Exposed hydrophobic side chains offer a binder plenty to bury, but little to tell it which way to sit. The site here, on an FHA domain-containing protein from fabids, posed that problem: helices rich in leucine and phenylalanine lay beside strands and loops mixing aromatic and charged groups.

The target sequence: MDLDPEEQDLFSNDQGSAHICFLPIHHFSVLVFTHLLSNLFQKPNGSPFSQSLTVSSLFSHVLRYQQEETKTAILRMEQSAHAYTQRAIASHGAFAVLYGRYSKHYIKKSEVLLGRGTEDTSVDIDLSREGRANKISRRQAIISLDESGCFHLKNVGKFSISVNDKEITHGQSLNLTPSCLIEIRGKPFVFEINQSCVKRHLNRATTKELK

The starting design, a 71-residue minibinder with three helices: MSRKDRKKELKKLMKLAIELIALLKEKRGDSKKIRPIFLDILSKLSKKGSKISRILLRAFIAFFFYYFFID

Structure prediction before any mutation:
Amino acid sequence: MDLDPEEQDLFSNDQGSAHICFLPIHHFSVLVFTHLLSNLFQKPNGSPFSQSLTVSSLFSHVLRYQQEETKTAILRMEQSAHAYTQRAIASHGAFAVLYGRYSKHYIKKSEVLLGRGTEDTSVDIDLSREGRANKISRRQAIISLDESGCFHLKNVGKFSISVNDKEITHGQSLNLTPSCLIEIRGKPFVFEINQSCVKRHLNRATTKELK
Amino acid sequence: MSRKDRKKELKKLMKLAIELIALLKEKRGDSKKIRPIFLDILSKLSKKGSKISRILLRAFIAFFFYYFFID
Repeated sequence: MDLDPEEQDLFSNDQGSAHICFLPIHHFSVLVFTHLLSNLFQKPNGSPFSQSLTVSSLFSHVLRYQQEETKTAILRMEQSAHAYTQRAIASHGAFAVLYGRYSKHYIKKSEVLLGRGTEDTSVDIDLSREGRANKISRRQAIISLDESGCFHLKNVGKFSISVNDKEITHGQSLNLTPSCLIEIRGKPFVFEINQSCVKRHLNRATTKELK
Repeated sequence: MSRKDRKKELKKLMKLAIELIALLKEKRGDSKKIRPIFLDILSKLSKKGSKISRILLRAFIAFFFYYFFID
């Protein structure tokens, strides 16, 4: 029996959403363990040690069951994470957040410079806060919000940057999408956007220009 | 890229996931230890390029924000 897409928003009730916050740890553990077991027991290449086909059959059946529960749990988690993330960004007066291993950066300006801060060079986001970075450019990347409400990442440093495993080199730019993964010299970051806050900011700027 | 290299990378990912699960089970979980492991897993999943890896990547990103934005 399939859920009708229109029936899926019965979890959009704003009452008691705090109850759901702490349930997922056990489900998350099951999701990760089930997926890793699936990948670990995937046959590499026709080594048919067809010993115990019964064990292999039972294992496949359990994984199929857990994969369907995994999909449902992932969808619920995505919905909850979206709501929490939107509120957190808004409550900090920001349009976006860049979240690293050791630092968290709420983006409140339409242009921010990422790099290795020095006495001679000031940056908005100091990438040396992510641990002892080897060669990171003093000016490494610029994250900017354009007039149409899209974020861009431009590489202004010597070394390549990746966004969702797509590499860009010096002088290249690409759009940043919600929940994208940015990697700079082995330093991963997750980037998230509050579109409502972006729209509010742009409307405010447009009204000023018309005056 | 060899089959041994893929198996080695999968074992590294499994070790990280097991370590993450162990830390998440602690009542006084050390968020300074948990967050770097999350991001290392995200980085490894993003590089695998399979449909299953992308589904897991979405789940890990959702859980990452869920866990670290609750306070």

Every structure and binding outcome below was computed rather than measured. Each step was compared with the parent sequence, meaning the best design up to that point.

## Step 1: A17->G

Binder A17, in helix 1, only grazed target V32 and L36. With glycine, predicted association was about on par with the parent sequence, which was retained. G17 made no steady contact, suggesting that the lost methyl group had contributed little in this pose.

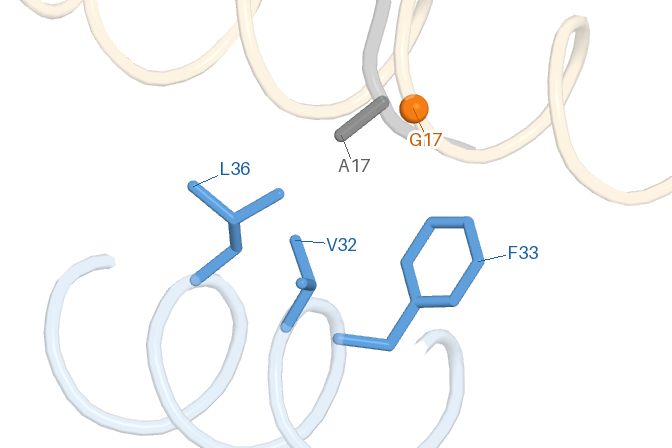
A17->G near target V32, F33 and L36, with the old side chain gray, the new one orange and target residues blue. In every panel, a dashed line is a polar contact in that particular model; the text goes by what most predictions agree on, which may be fewer bonds.

## Step 2: Y66->L

In helix 3, binder Y66 lay against target P24, S80, A81 and Y84. Leucine was predicted to be favorable and was carried forward. L66 kept S80 and A81 and reached M77, while the pose shifted to bring binder F60 against target L37 and binder F63 against target V30. The smaller side chain may have let the helix settle more comfortably.

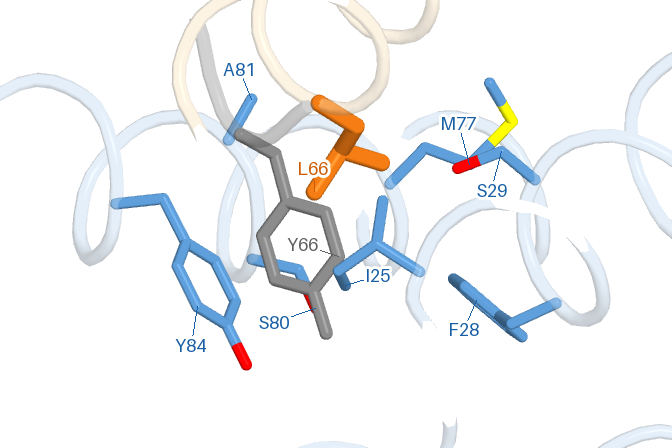
Y66->L with target M77, S80, A81 and Y84.

## Step 3: F60->I

Binder F60, also in helix 3, now rested on target F33 and L37. The isoleucine variant was computed to be detrimental and was dropped. I60 touched only F33, probably lacking the reach to span both residues.

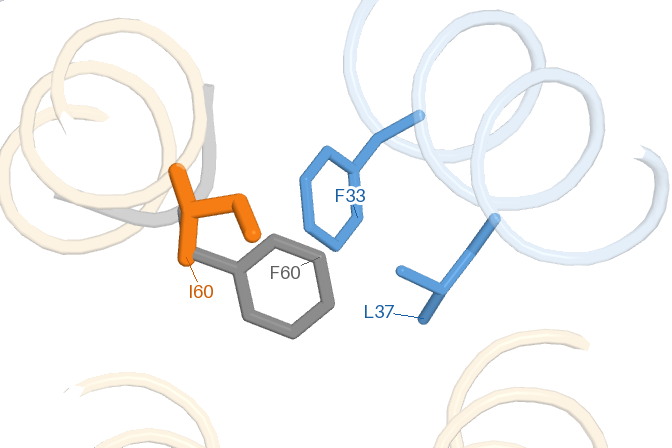
F60->I beside target F33 and L37.

## Step 4: K47->F

From helix 2, binder K47 formed a salt bridge with target E183. Carrying phenylalanine, the modelled complex appeared less stable, so lysine stayed. F47 merely brushed target V55 and D165, apparently a poor exchange for a charge pair.

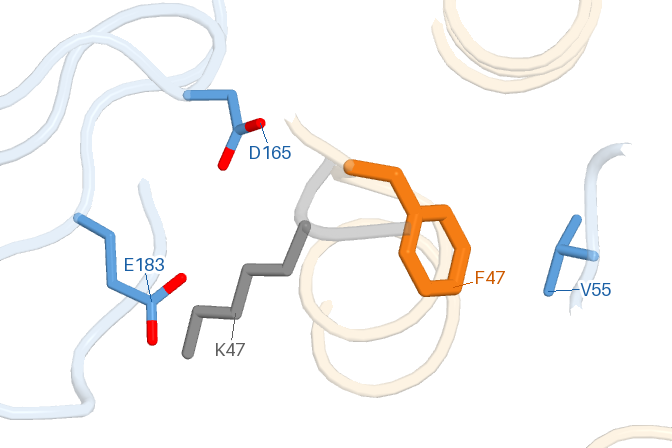
K47->F with target V55, D165 and E183.

## Step 5: D71->R

D71, the binder's last residue, had no steady target contact. With arginine there, the binder was predicted to be a tighter partner, and it became the parent sequence. R71 had no steady contact either at this stage, so direct contacts did not explain the gain, although reversing a charge can act at a distance.

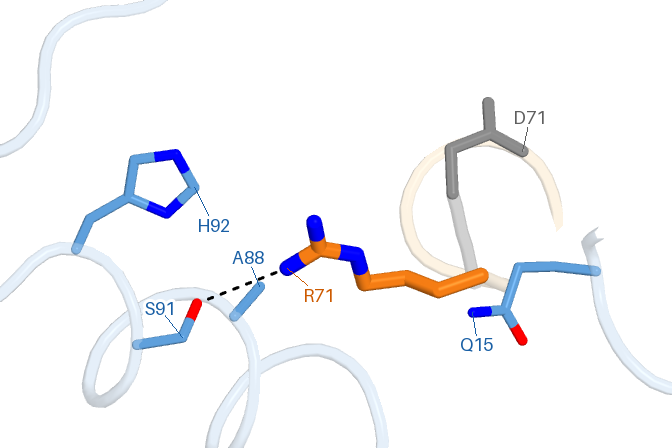
D71->R near target Q15, A88, S91 and H92, with the old binder laid onto the new pose.

## Step 6: F69->I

Near the end of helix 3, binder F69 sat against target Y84, T85, A88 and Y99. Isoleucine was predicted to enhance affinity and joined the parent sequence. I69 kept all four partners, but the pose shifted: binder L10 gained target V55, binder M14 gained target F49 and L58, and binder R35 lost some contacts. The more compact side chain may have allowed helix 1 to engage more fully.

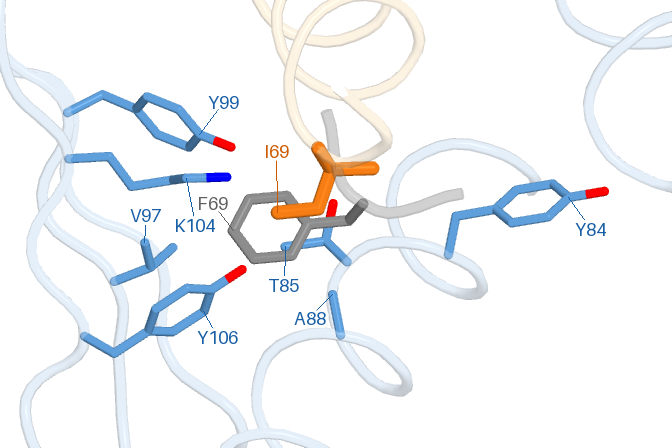
F69->I among target Y84, T85, A88 and Y99.

## Step 7: I21->V

Binder I21, in helix 1, touched target L37. The valine variant was expected to associate about as well as the parent sequence and was not adopted. V21 still reached L37, so the extra carbon seemed dispensable.

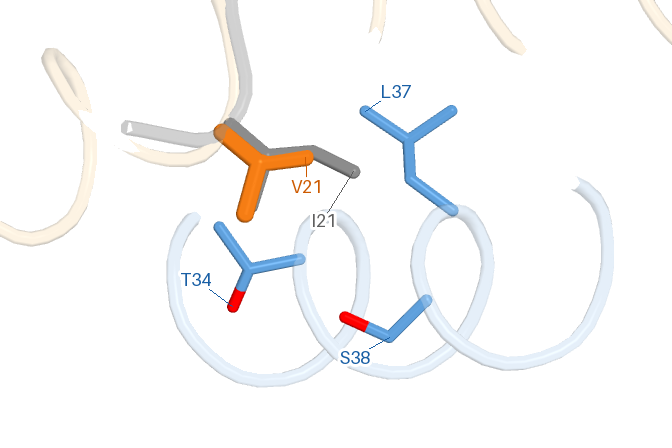
I21->V near target T34, L37 and S38.

## Step 8: P36->V

Early in helix 2, binder P36 nestled against target R101 and Y102. Valine was strongly unfavorable in the prediction and was discarded. V36 kept both partners, yet the pose moved and binder L10 and M14 lost the contacts gained in step 6. Proline's rigid backbone may have helped position the helices.

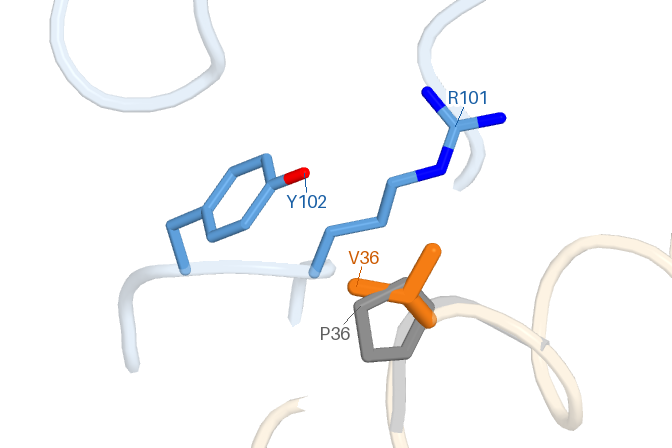
P36->V beside target R101 and Y102, with the old binder laid onto the new pose.

## Step 9: Y67->K

Binder Y67, in helix 3, covered target V30. The computed verdict on lysine was sharply detrimental, and tyrosine remained. K67 found no steady partner and the pose shifted, plausibly because a flexible, charged chain made a poor cover for valine.

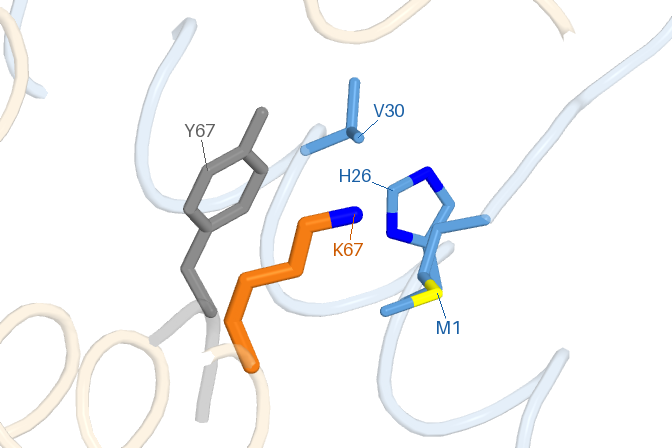
Y67->K with target M1, H26 and V30.

## Step 10: F64->L

Binder F64, in helix 3, leaned on Y99 of a target strand. With leucine, the predicted complex looked far less stable, and the substitution was rejected. No reliable pose emerged, leaving no contacts to interpret; the loss of ring-to-ring packing was one possible cause.

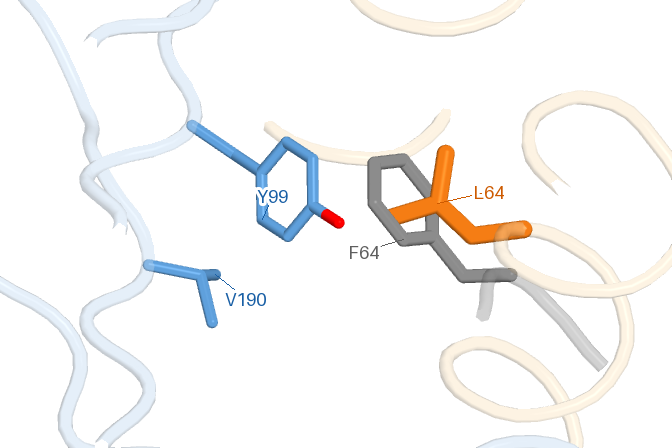
F64->L near target Y99 and V190.

## Step 11: Y67->H

This step replaced binder Y67, the partner of target V30, with histidine. The variant was predicted to be a much looser partner and was set aside. H67 hardly reached V30. Together with the lysine result, this suggested a need for a large ring with a broad nonpolar face.

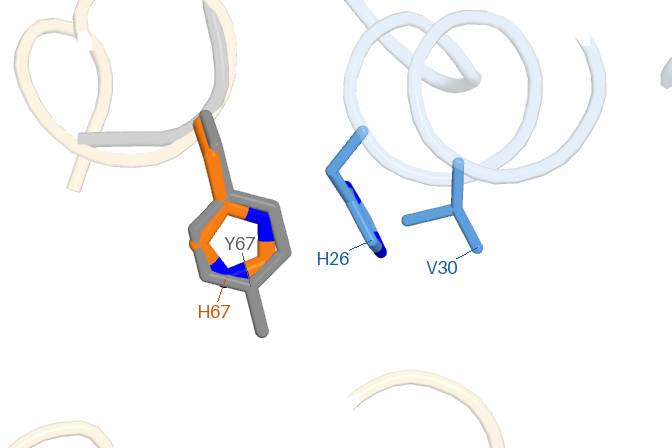
Y67->H beside target H26 and V30.

## Step 12: D40->N

In helix 2, binder D40 made a salt bridge with target R101. Asparagine was predicted to reduce affinity, so aspartate stayed. N40 only skimmed target R101 and P188. Since the two side chains are nearly the same shape, charge was the likely difference.

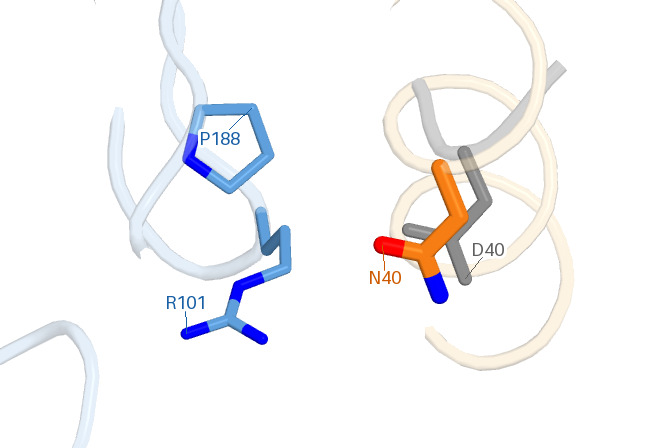
D40->N with target R101 and P188.

## Step 13: L42->A

Binder L42, in helix 2, met target L181 on a strand. Modelled association was disfavored with alanine, which was not kept. A42 scarcely touched L181, and binder L57 lost its contact with it too, as though a small hydrophobic cluster had loosened.

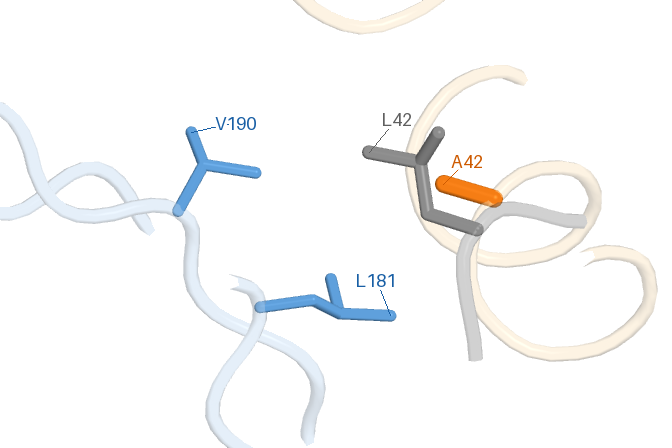
L42->A near target L181 and V190.

## Step 14: F60->L

Here leucine replaced binder F60, which spanned target F33 and L37. The predicted effect was unfavorable, leaving the parent sequence unchanged. The pose shifted and L60, like isoleucine earlier, held only F33. Hydrophobicity without the ring's reach seemed insufficient.

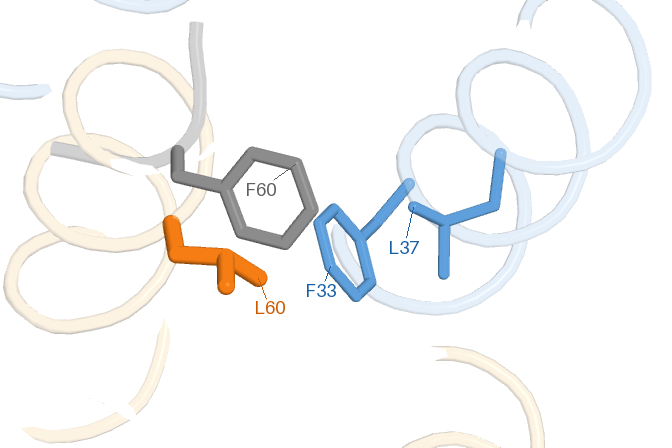
F60->L beside target F33 and L37.

## Step 15: R58->H

Binder R58, in helix 3, lay along target I74 and formed a salt bridge with target E78. Histidine was computed to be highly detrimental and was dropped. H58 made only a glancing contact with E78, the pose moved, and helix 1 contacts were lost. Shorter and mostly neutral, histidine probably supplied neither the packing nor the charge.

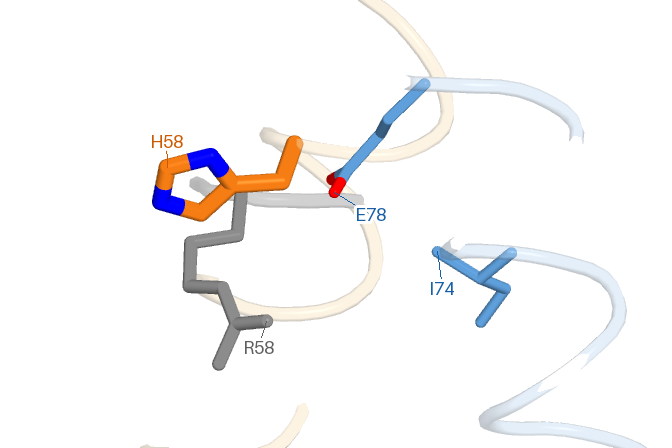
R58->H with target I74 and E78.

## Step 16: F65->H

In helix 3, binder F65 contacted target T85, Y99, V190 and E192. The modelled complex appeared less stable with histidine, so phenylalanine remained. H65 kept Y99 and hydrogen-bonded to E192 but lost T85 and V190. The new bond apparently did not repay the lost packing.

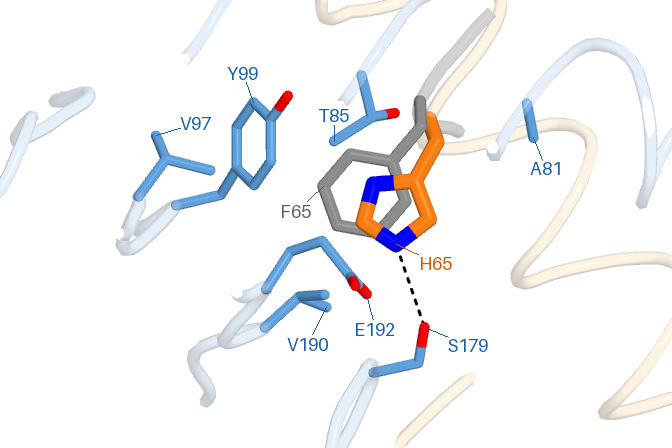
F65->H among target T85, Y99, V190 and E192.

## Step 17: F64->W

Tryptophan took the place of binder F64, which rested on target Y99. The variant was predicted to be a far looser partner and was rejected. W64 kept Y99 and added target V190, but binder L10 and M14 lost contacts, and binder R35 lost its hydrogen bond to the target G100 backbone. With leucine also disfavored, this position seemed to need phenylalanine's particular size and shape.

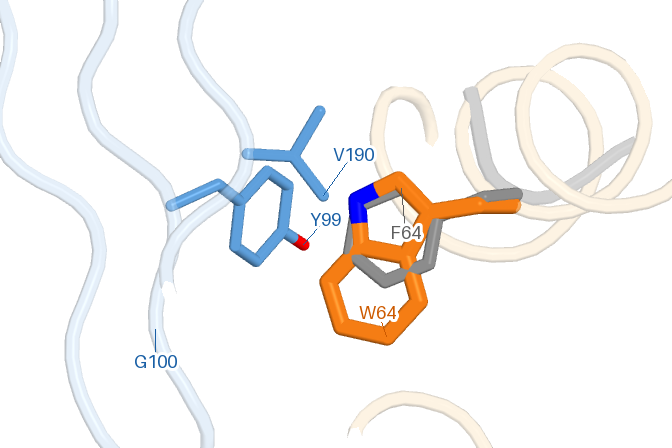
F64->W near target Y99, G100 and V190.

## What this target wants

The best design carried Y66->L + D71->R + F69->I. It was predicted to bind far better than the start, with a confidently modelled interface, in which binder R71 now made a backbone hydrogen bond to target K104.

The final sequence: MSRKDRKKELKKLMKLAIELIALLKEKRGDSKKIRPIFLDILSKLSKKGSKISRILLRAFIAFFFLYFIIR

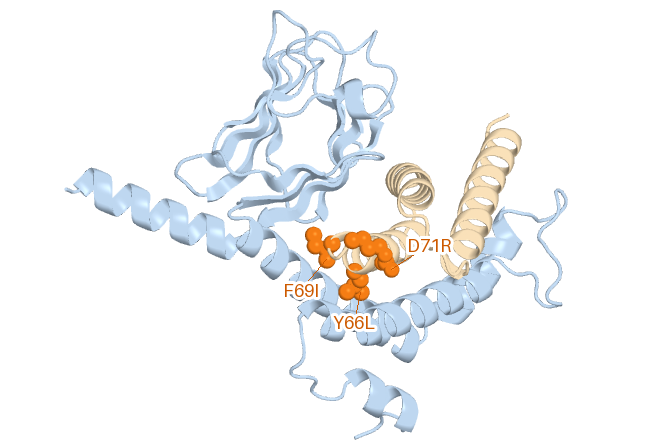
The whole final complex, with the target pale blue, the binder pale orange and the side chains that differ from the start as orange spheres.

The predictions favored a hydrophobic helix 3 with carefully sized side chains. Its rings were best left in place: F60 across target F33 and L37, F64 on target Y99, F65 against target T85 and V190, and Y67 over target V30. Smaller aliphatic residues did better at binder position 66, facing target M77, S80 and A81, and at 69, facing target Y84, T85, A88 and Y99.

Around that core, the models favored three salt bridges: binder D40 to target R101, binder K47 to target E183, and binder R58 to target E78. They also preferred the binder's proline at 36, leucine at 42 against target L181, and arginine over aspartate at 71. Helix 1 tolerated trimming at 17 and 21 when tested, while loss of binder M14's contact with target L58 accompanied many of the predicted setbacks.

The predictions argued against breaking those charge pairs, putting histidine or lysine in place of the rings, and resizing F64 in either direction, even when that added a contact.